# Mutational analysis of a minibinder against a TetR/AcrR family regulator

Target, a TetR/AcrR family transcriptional regulator from Actinomycetota: MADAASEPRRNGRSTDTHQRIHEVALDLFLQRGFSHTTLQDIADELGLTRAALYYHYRSKDDLIASLIQPAKDAVDAFLDHAQRTDPPARELLEGFFDLNYRHRRIFLALVRDPTGLGSVDAEGWVTELAATAQRLLAGDDPTPDGRIRAVVAINGLSRCATVLPDIPHDELRRRSVDLGLQILEDQR

Starting minibinder, 68 residues: SYSLAEQSFRLTLFEEAAQAYGPVSKEAKEKIEAVIRNGGSEEEIEAIRREKKRKNDEIAEGIRKALS

Structure prediction before any mutation:
């Protein structure tokens, strides 16, 4: 008595459950770190058995990887686009802010407990985001002053996007990007 | 709460951790790709994964010591 209409509903329900698991897991990882959070802790918070959680994730590594992967994909896409197109400084700063702001919780969890990097392909992307953005802002063959301004602008923007959650998004974005552009104003 | 010194330390530790984990990931990925390309066995792939985990566990232990 299989009903084709029933299959989409089951898939949608599984997606909703994954989203619930991700939110609870990320909250616990932010509070306690990856090392001090177990799958049992997450199951308890959700009101699930360990077996029910195991149906979705075979290990803590798999769960951590699934949380990090969207941020990794976004970083890879940002870097690929920026390197191919060499966008104007405002566009680069806006994209860099948006990336950091959208994924701020998982980035903060990784800063709190870097052992989460052991659950993913850690090659390249984690350290290259800021460095590549800085290099693109500084331009070809930059002066020391131009390099310094790029470092300050990028690191300041990253911090604004991730650790100032009490400032409304549109205001934070506008003010921090405008300030980053002012820092770059004195051209190399 | 989080002092400026603690934030700076944790960002530095995060960067060092990424530099330690990155090469381990790269090596494991390259070895697995080579095994697949050469028609190797699942047992060979699993051995590479175990070695990656061993190296990552050593890195994690060092991180936990630095945070203690």
């Amino acid at each position: 008595m299989a009903d084709a209409a029933s299959e989409p509903r089951r898939n949608g329900r599984s997606t909703d459950t994954h989203q619930r698991i991700h939110e609870v897991a990320l909250d616990l990882f932010l509070q306690r770190g990856f090392s001090h959070t177990t799958l049992q802790d997450i199951a308890d918070e959700l009101g699930l058995t360990r077996a029910a959680l195991y149906y979705h994730y075979r290990s803590k590594d798999d769960l951590i990887a699934s949380l990090i992967q969207p941020a990794k994909d976004a970083v890879d896409a940002f870097l690929d686009h920026a390197q191919r197109t060499d966008p104007p400084a405002r566009e680069l700063l806006e994209g860099f802010f948006d990336l950091n702001y959208r994924h701020r919780r998982i980035f903060l969890a990784l800063v709190r407990d870097p052992t989460g990097l052991g659950s993913v392909d850690a090659e390249g992307w984690v350290t290259e985001l800021a460095a590549t953005a800085q290099r693109l802002l500084a331009g070809d063959d930059p002066t020391p002053d131009g390099r310094i301004r790029a470092v300050v602008a990028i690191n300041g923007l990253s911090r604004c996007a991730t650790v100032l959650p009490d400032i409304p998004h549109d205001e934070l974005r506008r003010r921090s990007v405008d300030l980053g552009l002012q820092i770059l104003e004195d051209q190399r | 709460s989080y002092s400026l010194a603690e934030q700076s330390f944790r960002l530095t530790l995060f960067e060092e951790a990424a530099q330690a984990y990155g090469p381990v990931s790269k090596e494991a990925k390259e070895k697995i790709e080579a095994v697949i390309r050469n028609g190797g066995s699942e047992e060979e792939i699993e051995a590479i994964r175990r070695e990656k985990k061993r190296k990552n566990d050593e890195i994690a232990e060092g991180i936990r010591k630095a945070l203690s």

All structures and binding effects described here were computed, not measured. The site centered on target residues Leu110 to Thr127, where hydrophobic helical patches flanked an acidic loop containing Asp121 and Glu123. The binder's first helix placed Phe14 and Tyr21 against the hydrophobic surface and Ser25 and Lys29 against the loop, while its second helix covered target Pro114 and Thr115. Each step mutated the best design so far, called the parent.

## Step 1

L11R+A60R produced a large decline in predicted affinity. Binder Leu11 had rested against target Val111, and Ala60 against target Thr115. The variant could not be placed reliably, possibly because long, charged arginines suited one or both of these close contacts poorly.

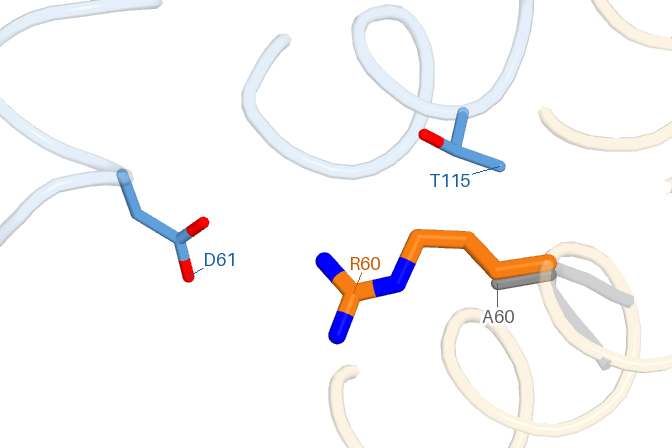
A60R overlaid on the parent's pose, with the old side chain gray, the new one orange, and target Asp61 and Thr115 blue. Each close-up shows one of several predicted models, with close polar atoms joined by dashes; the text follows the consensus of the predictions, so the two can differ.

## Step 2

When modeled, S25N+K29R appeared to impair binding. Binder Ser25 had hydrogen-bonded to the backbone of target Val120 and Ala122, whereas Asn25 kept only the Val120 bond. Arg29 moved the lysine's salt bridge from target Asp121 to Glu123. Neither position still touched Asp121, but their effects could not be separated.

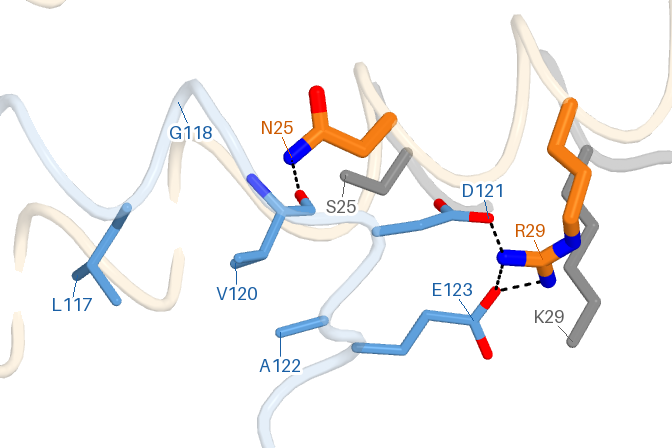
S25N+K29R beside target Val120, Asp121, Ala122 and Glu123.

## Step 3

E15R+Y21F gave much weaker predicted binding. Binder Glu15 had grazed target Thr127, and Tyr21 had lain across target Thr115, Leu117 and Gly118. No dependable complex emerged to show whether the charge reversal or the missing hydroxyl mattered more.

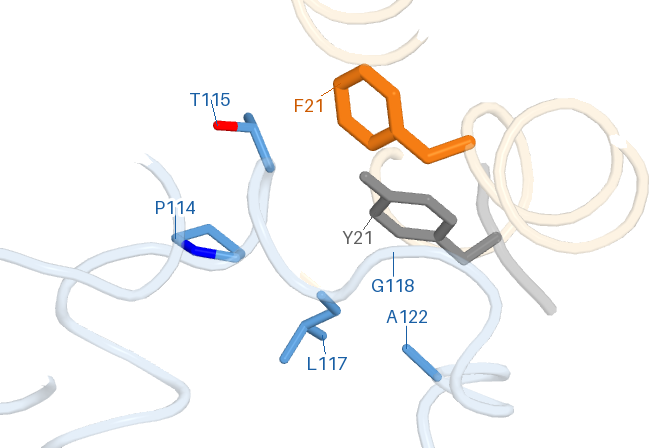
Y21F near target Thr115, Leu117 and Gly118.

## Step 4

With E15M+Q19E+K29R, modeled binding appeared enhanced, and this variant became the parent. Binder Met15 and Glu19 both packed against target Thr127, which their predecessors had scarcely reached. Arg29 again exchanged target Asp121 for Glu123, which binder Ser25 now also touched. Better coverage of the threonine, including a nonpolar methionine suited to its methyl group, may have helped, although no mutation was isolated.

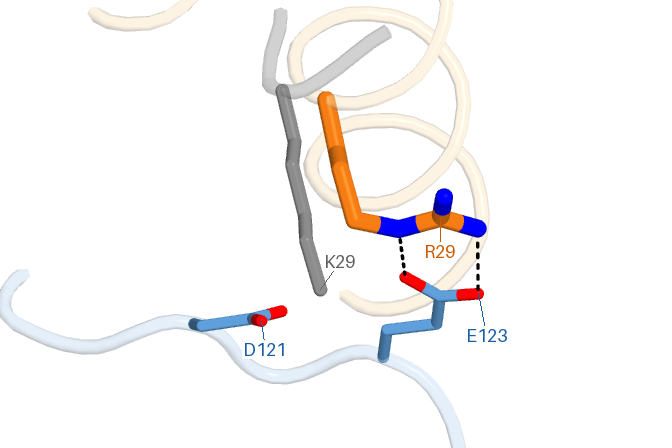
K29R with target Asp121 and Glu123.

## Step 5

Given Y21L+R29V+K52F+A60G, predicted binding dropped steeply, and no reliable pose was found. The mutations removed the ring lying on target Leu117, the charge paired with target Glu123 and the methyl group against target Thr115. They also replaced a lysine near the acidic loop with a hydrophobic ring.

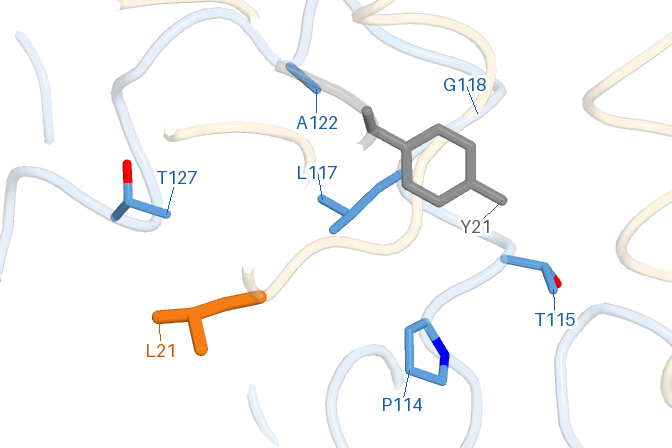
Y21L superimposed on the parent's pose near target Thr115, Leu117 and Gly118.

## Step 6

Computed affinity for Y2D+Q7R+L11I+N56T fell far below the parent's. Binder Tyr2, Gln7 and Asn56 had hydrogen-bonded to target Arg112, Arg159 and the Gly118 backbone, respectively, while Leu11 had brushed target Val111. The variant's placement was uncertain, but disrupted bonds and repulsion between binder Arg7 and target Arg159 were plausible causes.

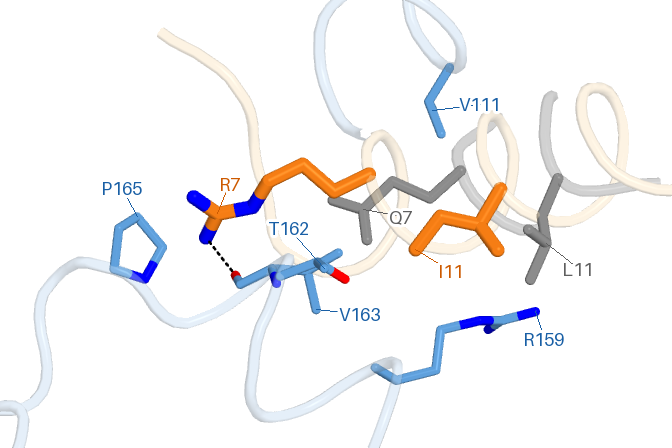
Q7R+L11I with target Val111, Arg159 and Val163.

## Step 7

In the model, L13V+G22V appeared to impair binding severely. Binder position 13 remained marginal to target Pro114, but Val22 pressed on target Glu123, which glycine had only skimmed. Despite gains elsewhere, binder Met15, Ala17 and Ala18 lost their packing on target Thr127, Pro114 and Val126. Added bulk at position 22 may have displaced the first helix.

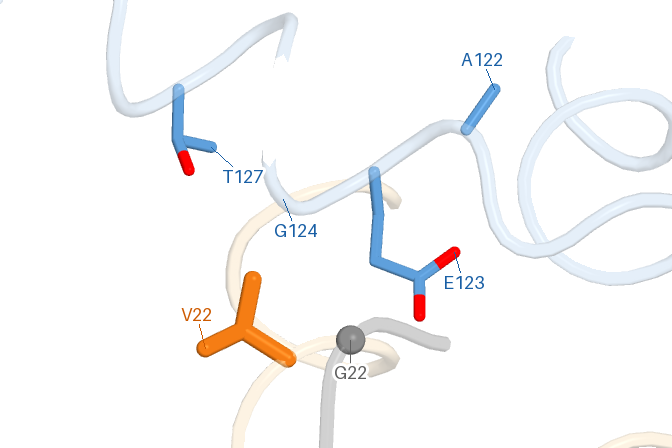
G22V facing target Ala122, Glu123 and Gly124.

## Step 8

S25N+A47E yielded far weaker computed binding. Asn25 traded serine's hydrogen bond to the target Ala122 backbone for backbone bonds to Leu117 and Val120, and gave up packing on Ala122 and Glu123. Binder position 47, in the second helix, stayed off the interface. The new hydrogen bonds thus did not ensure a better design.

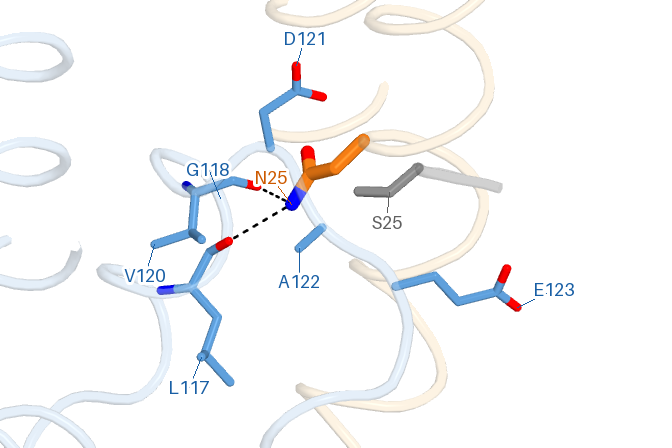
S25N near target Leu117, Val120 and Ala122.

## Step 9

In the presence of Y2F+S8N+S25N, predicted binding was greatly diminished. Binder Phe2 still lay against target Arg112 but lacked tyrosine's hydrogen bond, and Asn8 only grazed target Arg159. Asn25 again bonded to the target backbone at Leu117 and Val120. A new salt bridge from binder Lys52 to target Asp121 apparently did not compensate.

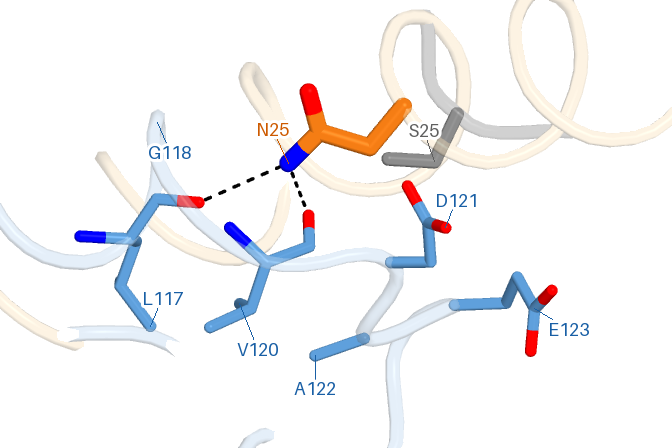
S25N with target Leu117, Val120 and Asp121.

## Step 10

With A17F+G22E+R29I+I63V, modeled binding fell sharply and the pose was unresolved. Binder Ala17 and Ile63 had both contacted target Pro114, so resizing them may have spoiled that fit. Ile29 could not keep the salt bridge to target Glu123, and Glu22 added bulk and like charge beside that acid.

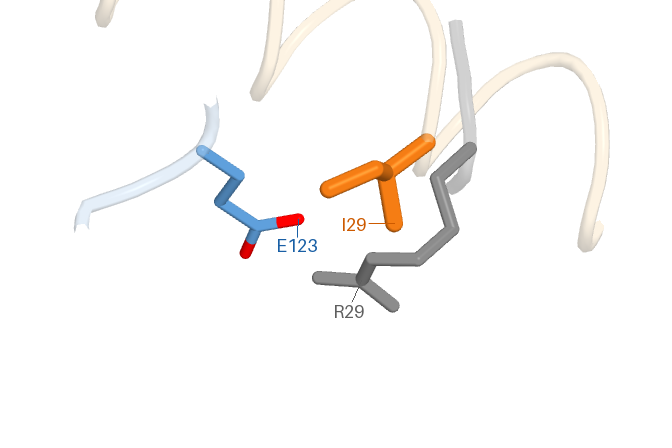
R29I laid over the parent's pose beside target Glu123.

## Step 11

Predicted affinity declined greatly for S8N+E16K+S25N. Binder positions 8 and 16 made no lasting target contact before or after mutation. Asn25 once more left target Ala122 for the Leu117 and Val120 backbone, an arrangement shared with the losses in steps 8 and 9.

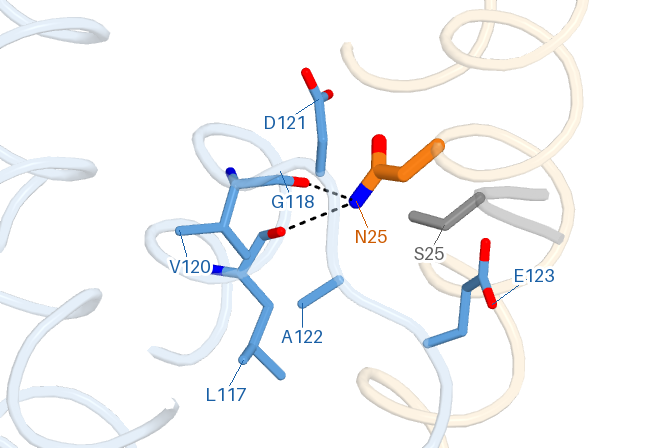
S25N alongside target Leu117 and Val120 to Glu123.

## Step 12

Modeling of Q7Y+Y21H+R29F indicated severely impaired binding, with no trustworthy complex. Aromatic rings replaced the binder's polar partners for target Arg159 and Glu123, and a smaller, more polar histidine replaced the tyrosine on target Leu117. Any of these could have contributed.

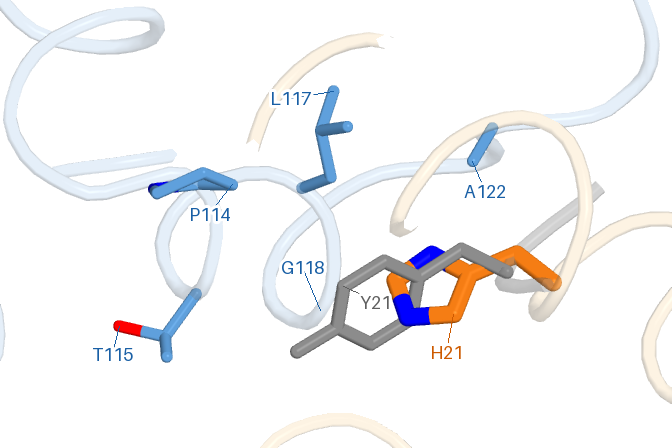
Y21H overlaid on the parent's pose near target Thr115, Leu117 and Gly118.

## Step 13

P23A+G62A produced tighter predicted binding and was carried forward. Neither binder position had a steady target contact, although an unfavorable approach between binder Arg10 and target Arg112 disappeared. Alanine favors helices more than proline or glycine does, so the pair may have stabilized the two helices.

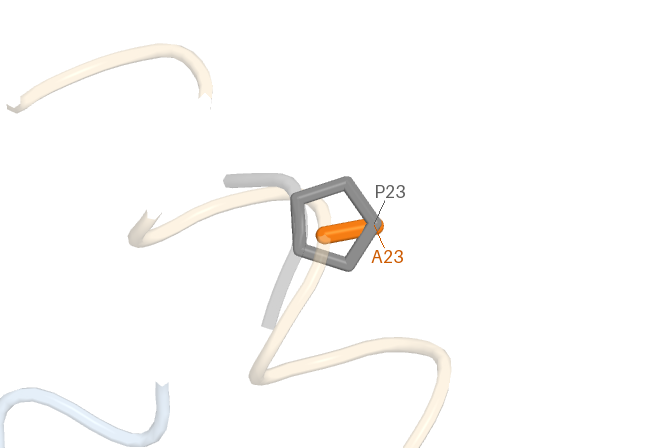
P23A, with no target residue close enough to be drawn.

## Step 14

With Y2F+E19D+Y21R+A60G, computed binding appeared much reduced, and the binder had no well-defined placement. Phe2 could not hydrogen-bond to target Arg112, and Asp19 shortened a side chain that had hardly reached target Thr127. Binder Tyr21 and Ala60 had both covered target Thr115, a fit that arginine and glycine probably could not reproduce.

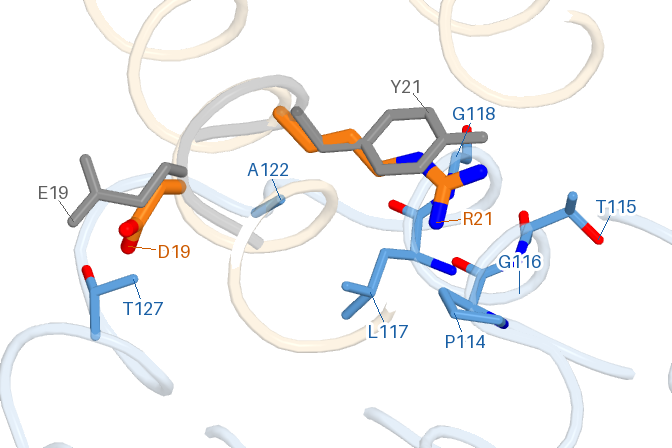
E19D+Y21R superimposed on the parent's pose near target Thr115, Leu117 and Thr127.

## Step 15

Given Y2F+E16K+S25N+K65E, predicted binding rose, establishing a new parent. Phe2 replaced a hydrogen bond to target Arg112 with packing, while Lys16 and Glu65 remained off the interface. This time Asn25 preserved the backbone bond to target Ala122, though not serine's packing. Binder Lys52 gained a salt bridge to target Asp121 and Arg29 packed against target Glu123, while Ala17 lost target Pro114.

Only K65E had not already appeared in a losing variant, and the contacts did not clearly explain the reversal. The effect of Asn25 seemed to depend on the surrounding sequence.

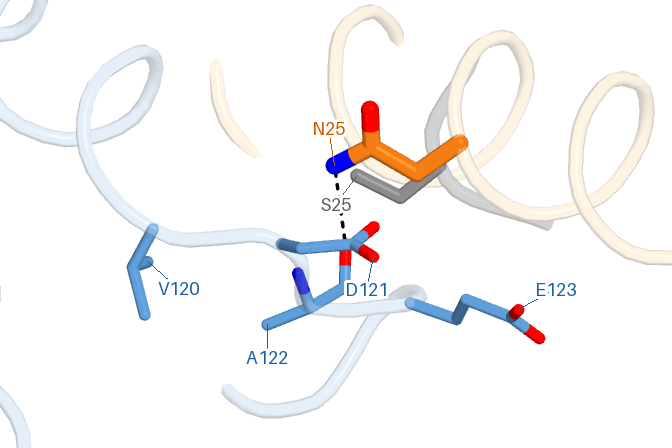
S25N beside target Val120, Asp121, Ala122 and Glu123.

## Step 16

F2L+L11Y+F14Y+A18I brought a large decline in computed affinity. Binder Tyr14 and Ile18 both lost their predecessors' contact with target Val126, with Ile18 meeting Leu117 instead. Tyr11 extended beyond target Val111 to Arg159, and Leu2 scarcely reached target Arg112. Contacts with target Ala122 and Thr127 also disappeared, suggesting that the larger side chains had shifted the first helix.

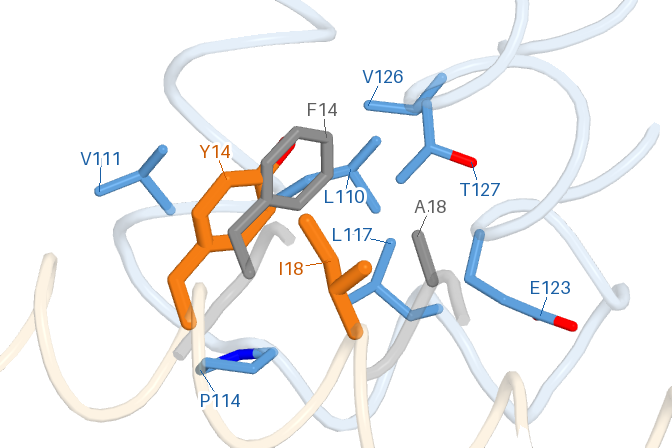
F14Y+A18I among target Leu110, Val111, Leu117 and Val126.

## Step 17

As modeled, G22Y+I63M weakened binding greatly and left no credible pose. Binder Gly22 had sat close to target Ala122 through Gly124, where a tyrosine probably lacked room. Met63 may also have disturbed isoleucine's fit against target Pro114 and Thr115.

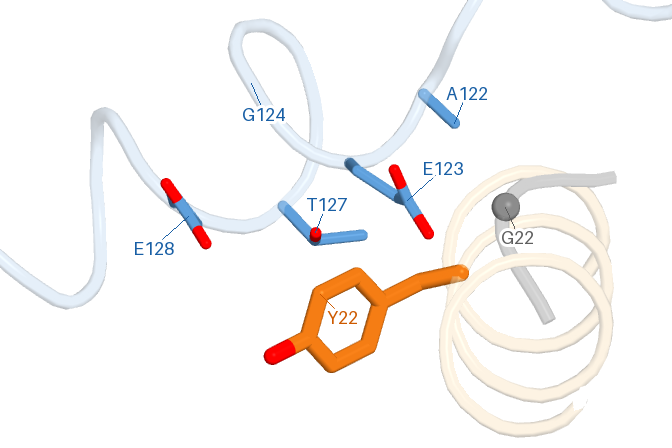
G22Y facing target Ala122, Glu123 and Gly124.

## Best design and target preferences

The best design came from step 15, with predicted binding far stronger than the starting design's. It combined E15M+Q19E+K29R, P23A+G62A and Y2F+E16K+S25N+K65E.

Final sequence: SFSLAEQSFRLTLFMKAAEAYGAVNKEAREKIEAVIRNGGSEEEIEAIRREKKRKNDEIAEAIREALS

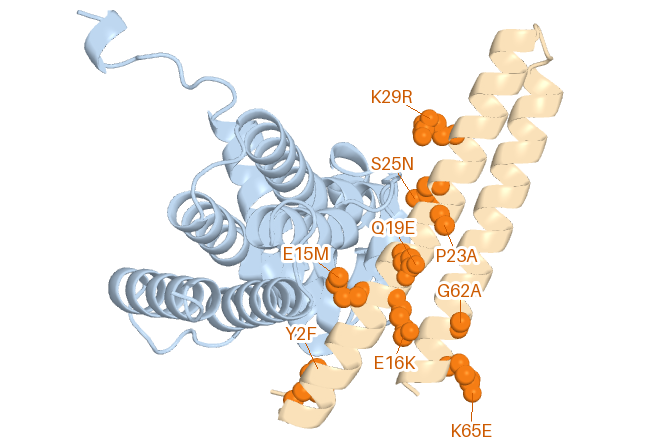
The final complex, with the target pale blue, the binder pale orange and side chains that differ from the start as orange spheres.

The predictions favored a closely fitted, largely hydrophobic binder face. Phe14 lay on target Leu110, Val111, Leu117 and Val126, flanked by binder Leu11 and a small Ala18, with Met15 covering target Thr127. Tyr21 spanned target Thr115, Leu117 and Gly118, while binder Ala60 and Ile63 covered the target's Pro114 and Thr115 patch.

Around this core, they favored complementary polar groups: Gln7 for target Arg159, positive Arg29 and Lys52 for target Glu123 and Asp121, and a small polar residue at position 25 that bonded to the target Ala122 backbone. An aromatic residue at binder position 2 suited target Arg112, and alanines at 23 and 62 suited the binder's helices.

The predictions disfavored variants that replaced binder Tyr21, added a side chain at Gly22, removed the positive charge at 29 or enlarged the core residues. Because mutations were always tested in groups, these preferences for individual positions remained inferences.